Q: What surface does this 67-residue minibinder cover on its target, a Roadblock/LC7 domain-containing protein from Salarchaeum?

The target sequence is: MTELKGYADALREDVGETLRGVAIADLRAREFDVIYMREDIWELYSDETQQEIFEDAVFETMGMNRKEDLFEPLGGLEATVRVFEGGINVLAWADDHGVFVGLGRDEDAIPAAVRTANEIRETL

The starting binder is: MTEREKELRKLLHRLRFLLRLYADAQGFARLYAGNPRKGGWYRRIVDEVGPEIEETIEEIIRVIREA

Predicted starting complex, target first:
């Protein structure tokens, strides 16, 4: 936990207020933990919506083998990025664990978020 | 909302999630039946989630009966 908070803190130093949140998903336990969430973002998402977002991430993970099969020469799929009008979500996973990073709508923050998400995933 | 109603709602939400996960994992296990590594990963999910569904149902019944 302390190591995970360190990764979130470093990302916040890099991208500032663009970082909205960092969470860990555990497919085997069917649980998620919020490592960091900007205070104003807590107010946007009810506990029930947070649970639905976690469930959607689980179901995205279920389809990853098919994506890897279709793009075999690229090797393993490590992360996906969803760009919304008002924000950006990054999901990185391996097997039974996922890392979710939420950003504001700043495309320049994507490389740091992807790198951090992969680093966190590798410590799980 | 009472504490029992809150607990029951949480259990029903969990049941819905587990049922969907079970169904998806079964579908992918069939899709990857010819690939033991990938199919095995999905089958393990099915094997783990099945007992969780039964346990969740039993807990729901217990909460209803104790009301």
């Amino acid at each position: 936990m302390t190591e995970l908070k360190g990764y979130a803190d470093a990302l916040r130093e890099d991208v500032g207020e663009t970082l909205r949140g960092v969470a860990i998903a555990d497919l085997r336990a069917r649980e998620f933990d919020v490592i960091y969430m900007r205070e104003d973002i807590w107010e946007l998402y009810s506990d029930e919506t947070q649970q639905e977002i976690f469930e959607d991430a689980v179901f995205e993970t279920m389809g990853m083998n098919r994506k890897e099969d279709l793009f075999e020469p690229l090797g393993g799929l490590e992360a996906t990025v969803r760009v919304f009008e008002g924000g950006i979500n990054v999901l990185a996973w391996a097997d039974d664990h996922g890392v979710f990073v939420g950003l504001g709508r700043d495309e320049d923050a994507i490389p740091a978020a992807v790198r951090t998400a992969n680093e966190i995933r590798e410590t799980l | 909302m009472t504490e029992r109603e809150k607990e029951l709602r949480k259990l029903l939400h969990r049941l819905r999630f587990l049922l969907r996960l079970y169904a998806d994992a079964q579908g992918f296990a069939r899709l990857y039946a010819g690939n033991p590594r990938k199919g095995g990963w999905y089958r393990r999910i099915v094997d783990e989630v099945g007992p969780e569904i039964e346990e969740t149902i039993e807990e729901i019944i217990r909460v209803i009966r104790e009301a």

A: The binder's first two helices cover a largely helical face. The target's F59 and M62 form a nonpolar patch, bordered by E55, N65, R66 and D69, with R30 on a nearby strand and L27, R28 and D96 in loops. All structures and binding outcomes here are computed, not measured in a laboratory.

Q: Each trial modifies the reference, meaning the best design so far. Trial 1 is Y42S+V49N, both in helix 2. Y42 packs on the target's M62 and hydrogen-bonds to its backbone and to N65, while V49 only grazes R30. Would you expect this to loosen the binder's hold?

A: Yes, the predicted hold loosens greatly, and no reliable pose emerges. Serine is probably too short to replace tyrosine's contacts, though V49N may contribute. The starting design remains the reference.

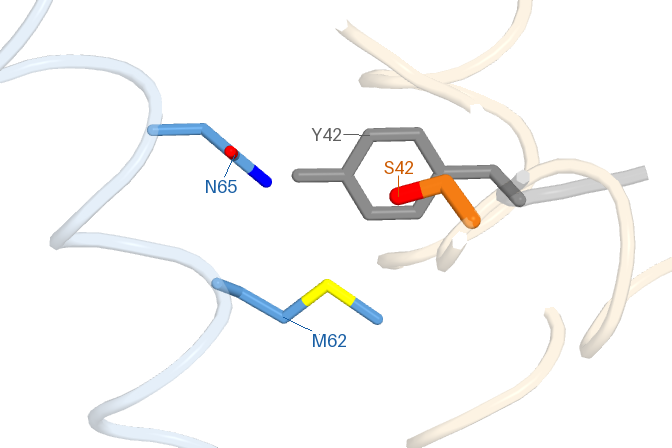
Y42S beside the target's M62 and N65, with the old side chain gray, the new one orange and target residues blue. In every panel, a dashed line is a polar contact in that particular model; some don't hold up in repeat predictions, and the text doesn't count them.

Q: Trial 2 is F28E+L31F, in helix 1. F28 rests on the target's M62 and G63, and L31 just brushes R66. Does predicted binding go up, down or stay flat?

A: Up, and this becomes the reference. E28 forms a salt bridge with R66, and F31 packs against the same arginine. An opposite charge and a flat ring both suit arginine, so either could account for the gain.

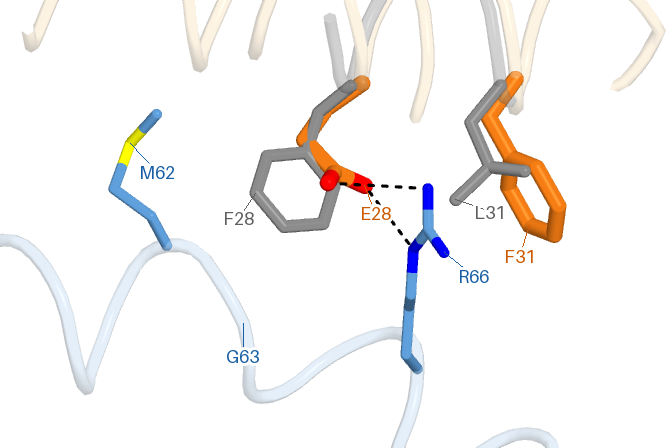
F28E+L31F with the target's M62, G63 and R66.

Q: Trial 3 is F17G+Y42F. F17, in helix 1, lies against the target's R30, E55 and F59, and Y42 still engages M62 and N65. How does predicted affinity compare with the reference?

A: It falls far short, with no dependable pose. Glycine removes a large packing surface and tends to destabilize helices, while phenylalanine lacks tyrosine's hydrogen-bonding hydroxyl. Either loss could be responsible.

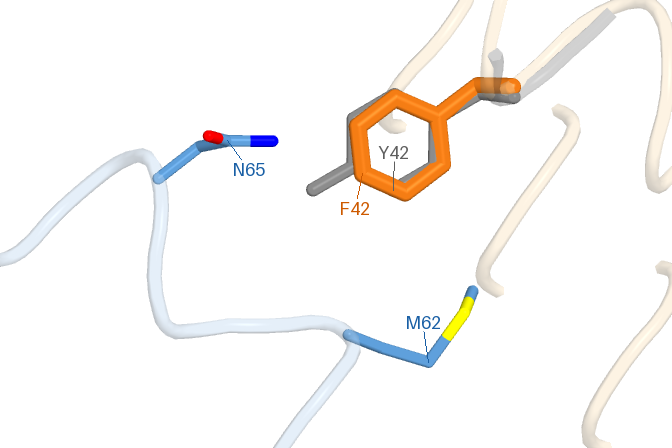
Y42F laid onto the earlier design's pose, near the target's M62 and N65.

Q: Trial 4 is F17D+R44H. F17 has the same partners, and R44, in helix 2, forms a salt bridge with the target's D96 while sitting near the like-charged R28. Tighter or looser?

A: Much looser in the prediction, and the binder cannot be placed with confidence. Aspartate would put a negative charge beside the target's E55 and nonpolar F59. Both replacements of F17 remove its ring, which suggests the ring matters, although neither is tested alone.

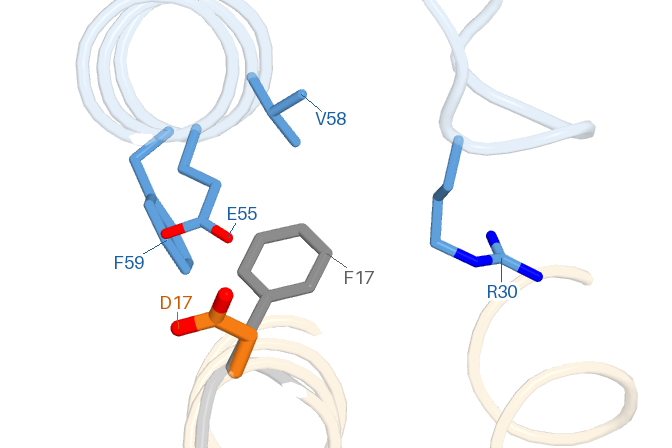
F17D laid onto the earlier design's pose, among the target's R30, E55, V58 and F59.

Q: Trial 5 is K38Y+Y42E, in helix 2. K38 packs on the target's N65 and pairs with D69, and Y42 bridges M62 and N65. Would you expect this to help the binder engage?

A: No, it should hinder engagement severely, and the pose is uncertain. Tyrosine cannot keep lysine's salt bridge, and glutamate is a poor match for the greasy M62. Every variant lacking Y42 has fared badly, though always with a second substitution.

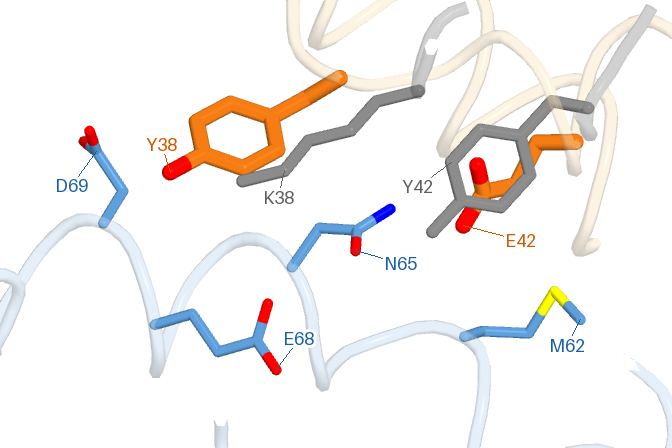
K38Y+Y42E near the target's M62, N65, E68 and D69.

Q: Trial 6 is D24V+R44E. D24, in helix 1, touches the target's F59, and R44 pairs with D96 close to R28. Is this variant predicted to bind worse than the reference?

A: No, better, so both substitutions carry forward. V24 packs on F59 and M62, replacing a charge with a hydrocarbon against the nonpolar patch. E44 gives up D96 but forms a salt bridge with R28, turning a likely repulsion into an attraction. Both are plausible sources of the gain.

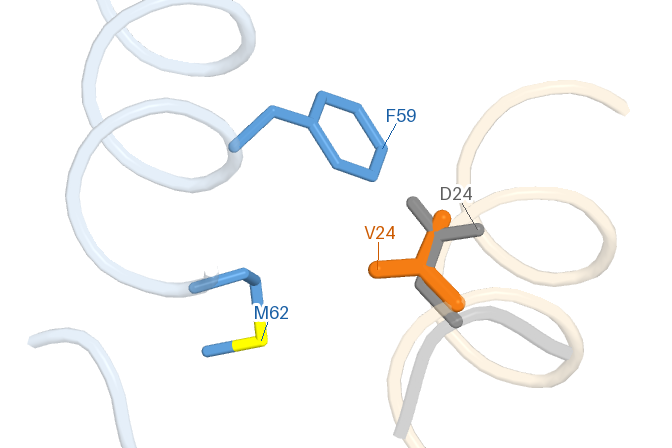
D24V against the target's F59 and M62.

Q: Trial 7 is V49Y alone. V49, in helix 2, makes only glancing contact with the target's R30. Would you expect the hold to loosen?

A: Yes, the computed hold is far weaker. Yet Y49 packs on L27 and R30 and hydrogen-bonds to the backbone of L27, so the contacts do not explain the loss. The bulky ring may disturb the binder's own packing. V49 stays.

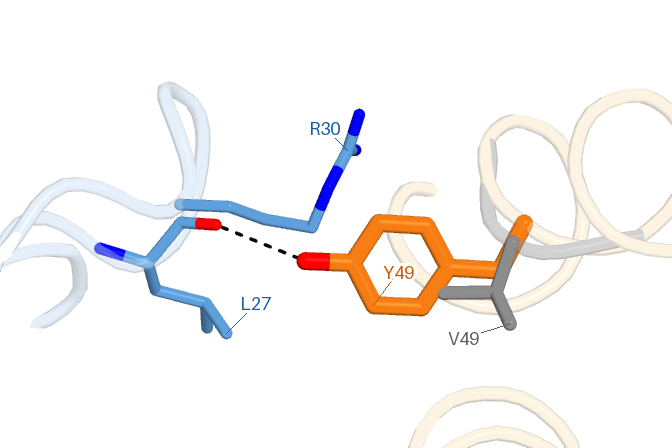
V49Y beside the target's L27 and R30.

Q: Trial 8 is L21M+Q26E, in helix 1. L21 packs on the target's F59 and M62, and Q26 has no lasting contact with the target. Up, down or flat?

A: Up in the prediction, making this the reference. M21 lies against L27, R30, V58 and F59, although the binder's I45 loses touch with M62. Flexible, unbranched methionine may fit this hollow better. E26 makes no lasting contact either, but an indirect contribution remains possible.

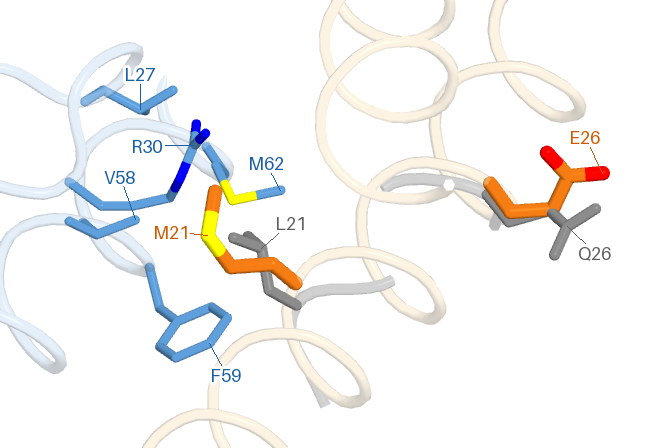
L21M+Q26E, shown with the target's L27, R30, V58, F59 and M62.

Q: Trial 9 is E28I+W41I. E28 pairs with the target's R66, while W41, in helix 2, packs on L27 and M62 and hydrogen-bonds to D96. How does this compare with the reference?

A: Its predicted affinity falls far below, and no convincing pose appears. Isoleucine can supply neither the salt bridge nor tryptophan's broad ring and hydrogen-bond donor, so both sites probably suffer.

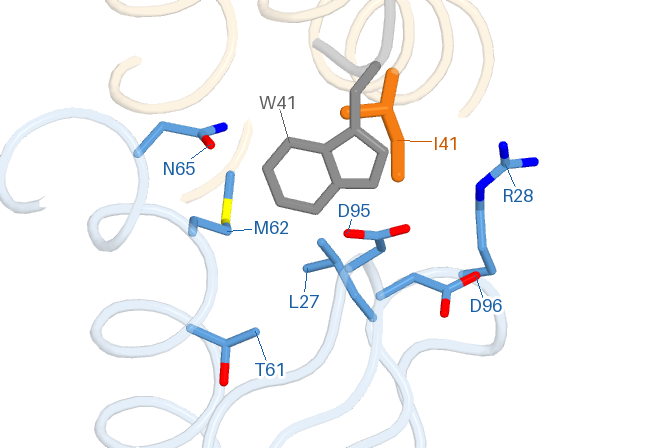
W41I amid target residues including L27, M62, D95 and D96.

Q: Trial 10 is E28L+E44N. These binder glutamates form salt bridges with the target's R66 and R28, respectively. Tighter or looser?

A: Far looser, as modelled. L28 packs on M62, much as the original phenylalanine does, and N44 hardly reaches R28. The added nonpolar contact apparently cannot make up for the lost charge pairs.

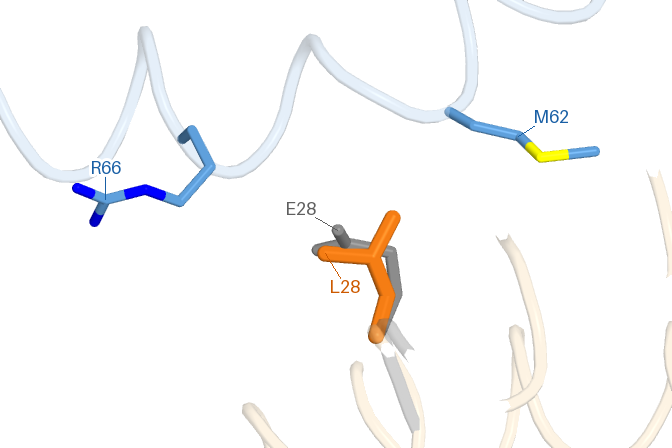
E28L near the target's M62 and R66.

Q: Trial 11 is K38E+W41V. K38 contacts the target's N65 and D69, and W41 spans L27, M62 and D96. Should this help engagement?

A: No, predicted engagement suffers badly, leaving no trustworthy pose. Glutamate would face the like-charged D69, and valine would leave much of tryptophan's space empty. Their separate effects are unknown.

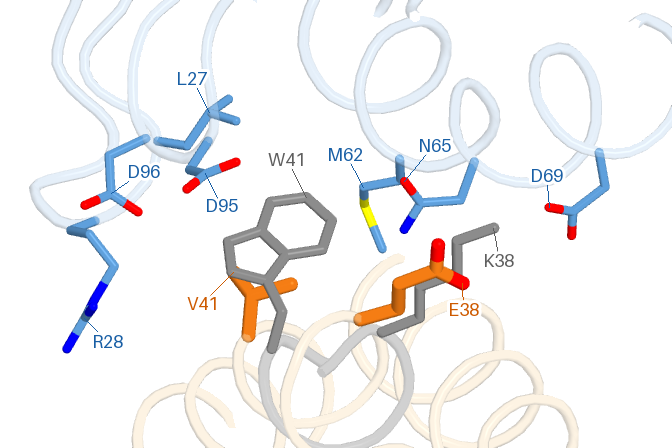
K38E+W41V with target residues including L27, M62, N65, D69 and D96.

Q: Trial 12 is Y32E+E44D. Y32, in helix 1, packs along the target's N65, R66 and D69, hydrogen-bonding to D69 and to the backbone of the other two. E44 pairs with R28. Is the variant worse than the reference?

A: Yes, its predicted binding is much worse. E32 puts a negative charge near D69, and D44 scarcely contacts R28, probably because aspartate is shorter. Elsewhere, Y42 gains packing on N65 and M21 loses V58. Keeping the charge at position 44 does not by itself preserve the salt bridge.

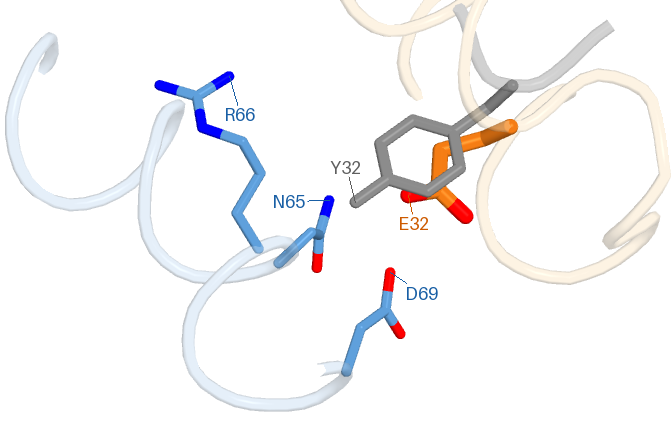
Y32E beside the target's N65, R66 and D69.

Q: Trial 13 is E48V+E52Y, in helix 2. E48 packs and pairs with the target's R28, and E52 pairs with R30. Would you expect a looser hold?

A: Yes, a far looser one is predicted. V48 only skims R28, while Y52 packs on R30 and hydrogen-bonds to the backbone of R28. The binder's F17 and M21 lose R30, and I45 shifts from L27 to M62. Removing the salt bridges likely costs more than tyrosine returns.

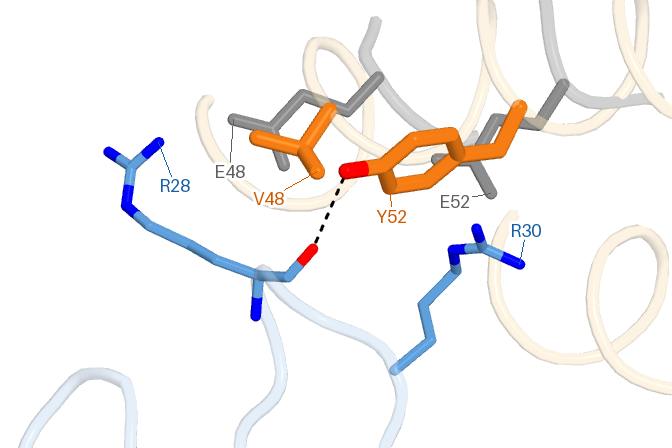
E48V+E52Y with the target's R28 and R30.

Q: Trial 14 is L19R. L19, in helix 1, has no persistent contact with the target. Up, down or flat?

A: Predicted binding goes up, and the reference now includes L19R. R19 has no persistent target contact either, so the interface offers no explanation. Arginine may simply suit this part of the binder's own structure better.

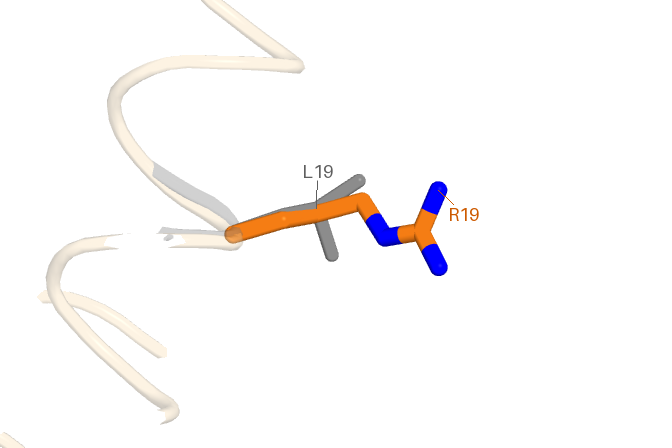
L19R, with no target residue close enough to be drawn.

Q: Trial 15 is R20F+E48Q. R20, in helix 1, rests on the target's F59, and E48 pairs with R28. Where does its predicted affinity stand against the reference?

A: It falls short, though less steeply than the earlier losses. F20 still packs on F59. Q48 packs on R28 and hydrogen-bonds to its backbone, but cannot form a salt bridge. That fits a preference for negative charge at position 48, although R20F could share the blame.

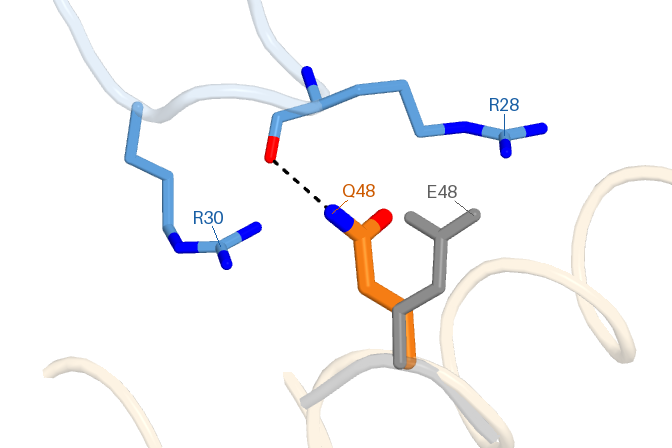
E48Q near the target's R28 and R30.

Q: Trial 16 is M21Y+E28G. M21 nestles among the target's L27, R30, V58, F59 and M62, and E28 pairs with R66. Tighter or looser?

A: Much looser by prediction, with no well-defined pose. A rigid tyrosine may crowd a space that accepts leucine and methionine, while glycine removes the salt bridge and may weaken the helix.

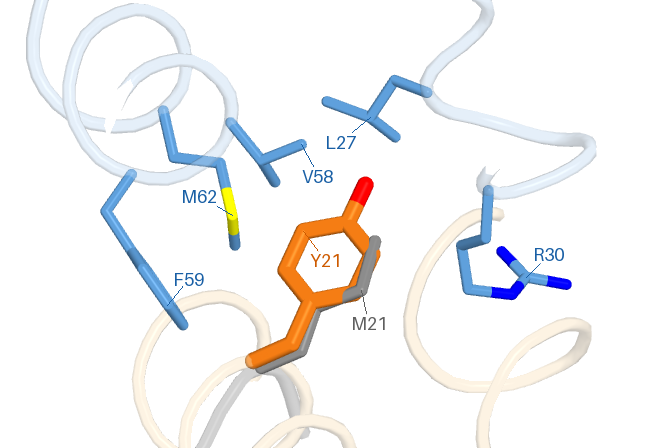
M21Y laid onto the earlier design's pose, among the target's L27, R30, V58, F59 and M62.

Q: Which design comes out best overall?

A: The one from trial 14, carrying L19R+L21M+D24V+Q26E+F28E+L31F+R44E. It is predicted to bind far better than the start, with a confidently modelled interface.

Its sequence is: MTEREKELRKLLHRLRFLRRMYAVAEGEARFYAGNPRKGGWYREIVDEVGPEIEETIEEIIRVIREA

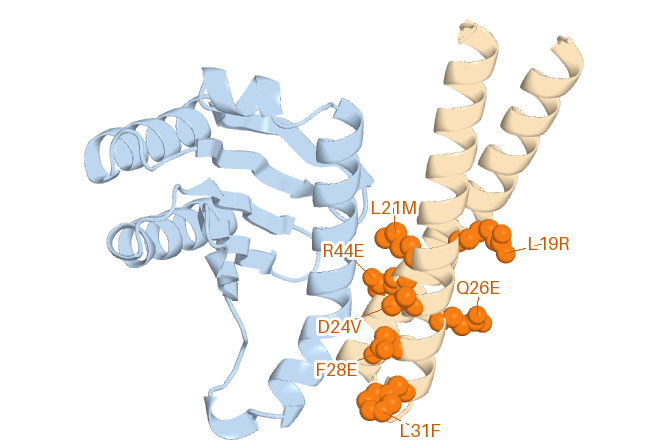
The final complex, with the target pale blue, the binder pale orange and side chains that differ from the start as orange spheres.

Q: What does this target want from a binder?

A: The predictions favor a nonpolar center with matched charges around it. On the binder, that means an aromatic F17, a flexible M21 and a small nonpolar V24 covering the target's V58, F59 and M62. W41, Y42 and Y32 combine ring packing with hydrogen bonds, reaching the target's D96, N65 and D69, respectively.

At the rim, the predictions favor glutamates facing the target's arginines: the binder's E28 for R66, E44 and E48 for R28, and E52 for R30. The binder's F31 also packs on R66, and its positive K38 meets D69.

They disfavor shrinking the interface aromatics, neutralizing or shortening those glutamates, placing acids beside the target's E55 or D69, and putting tyrosine at binder position 49 or perhaps 21. Most substitutions come in pairs, so these individual preferences remain inferences.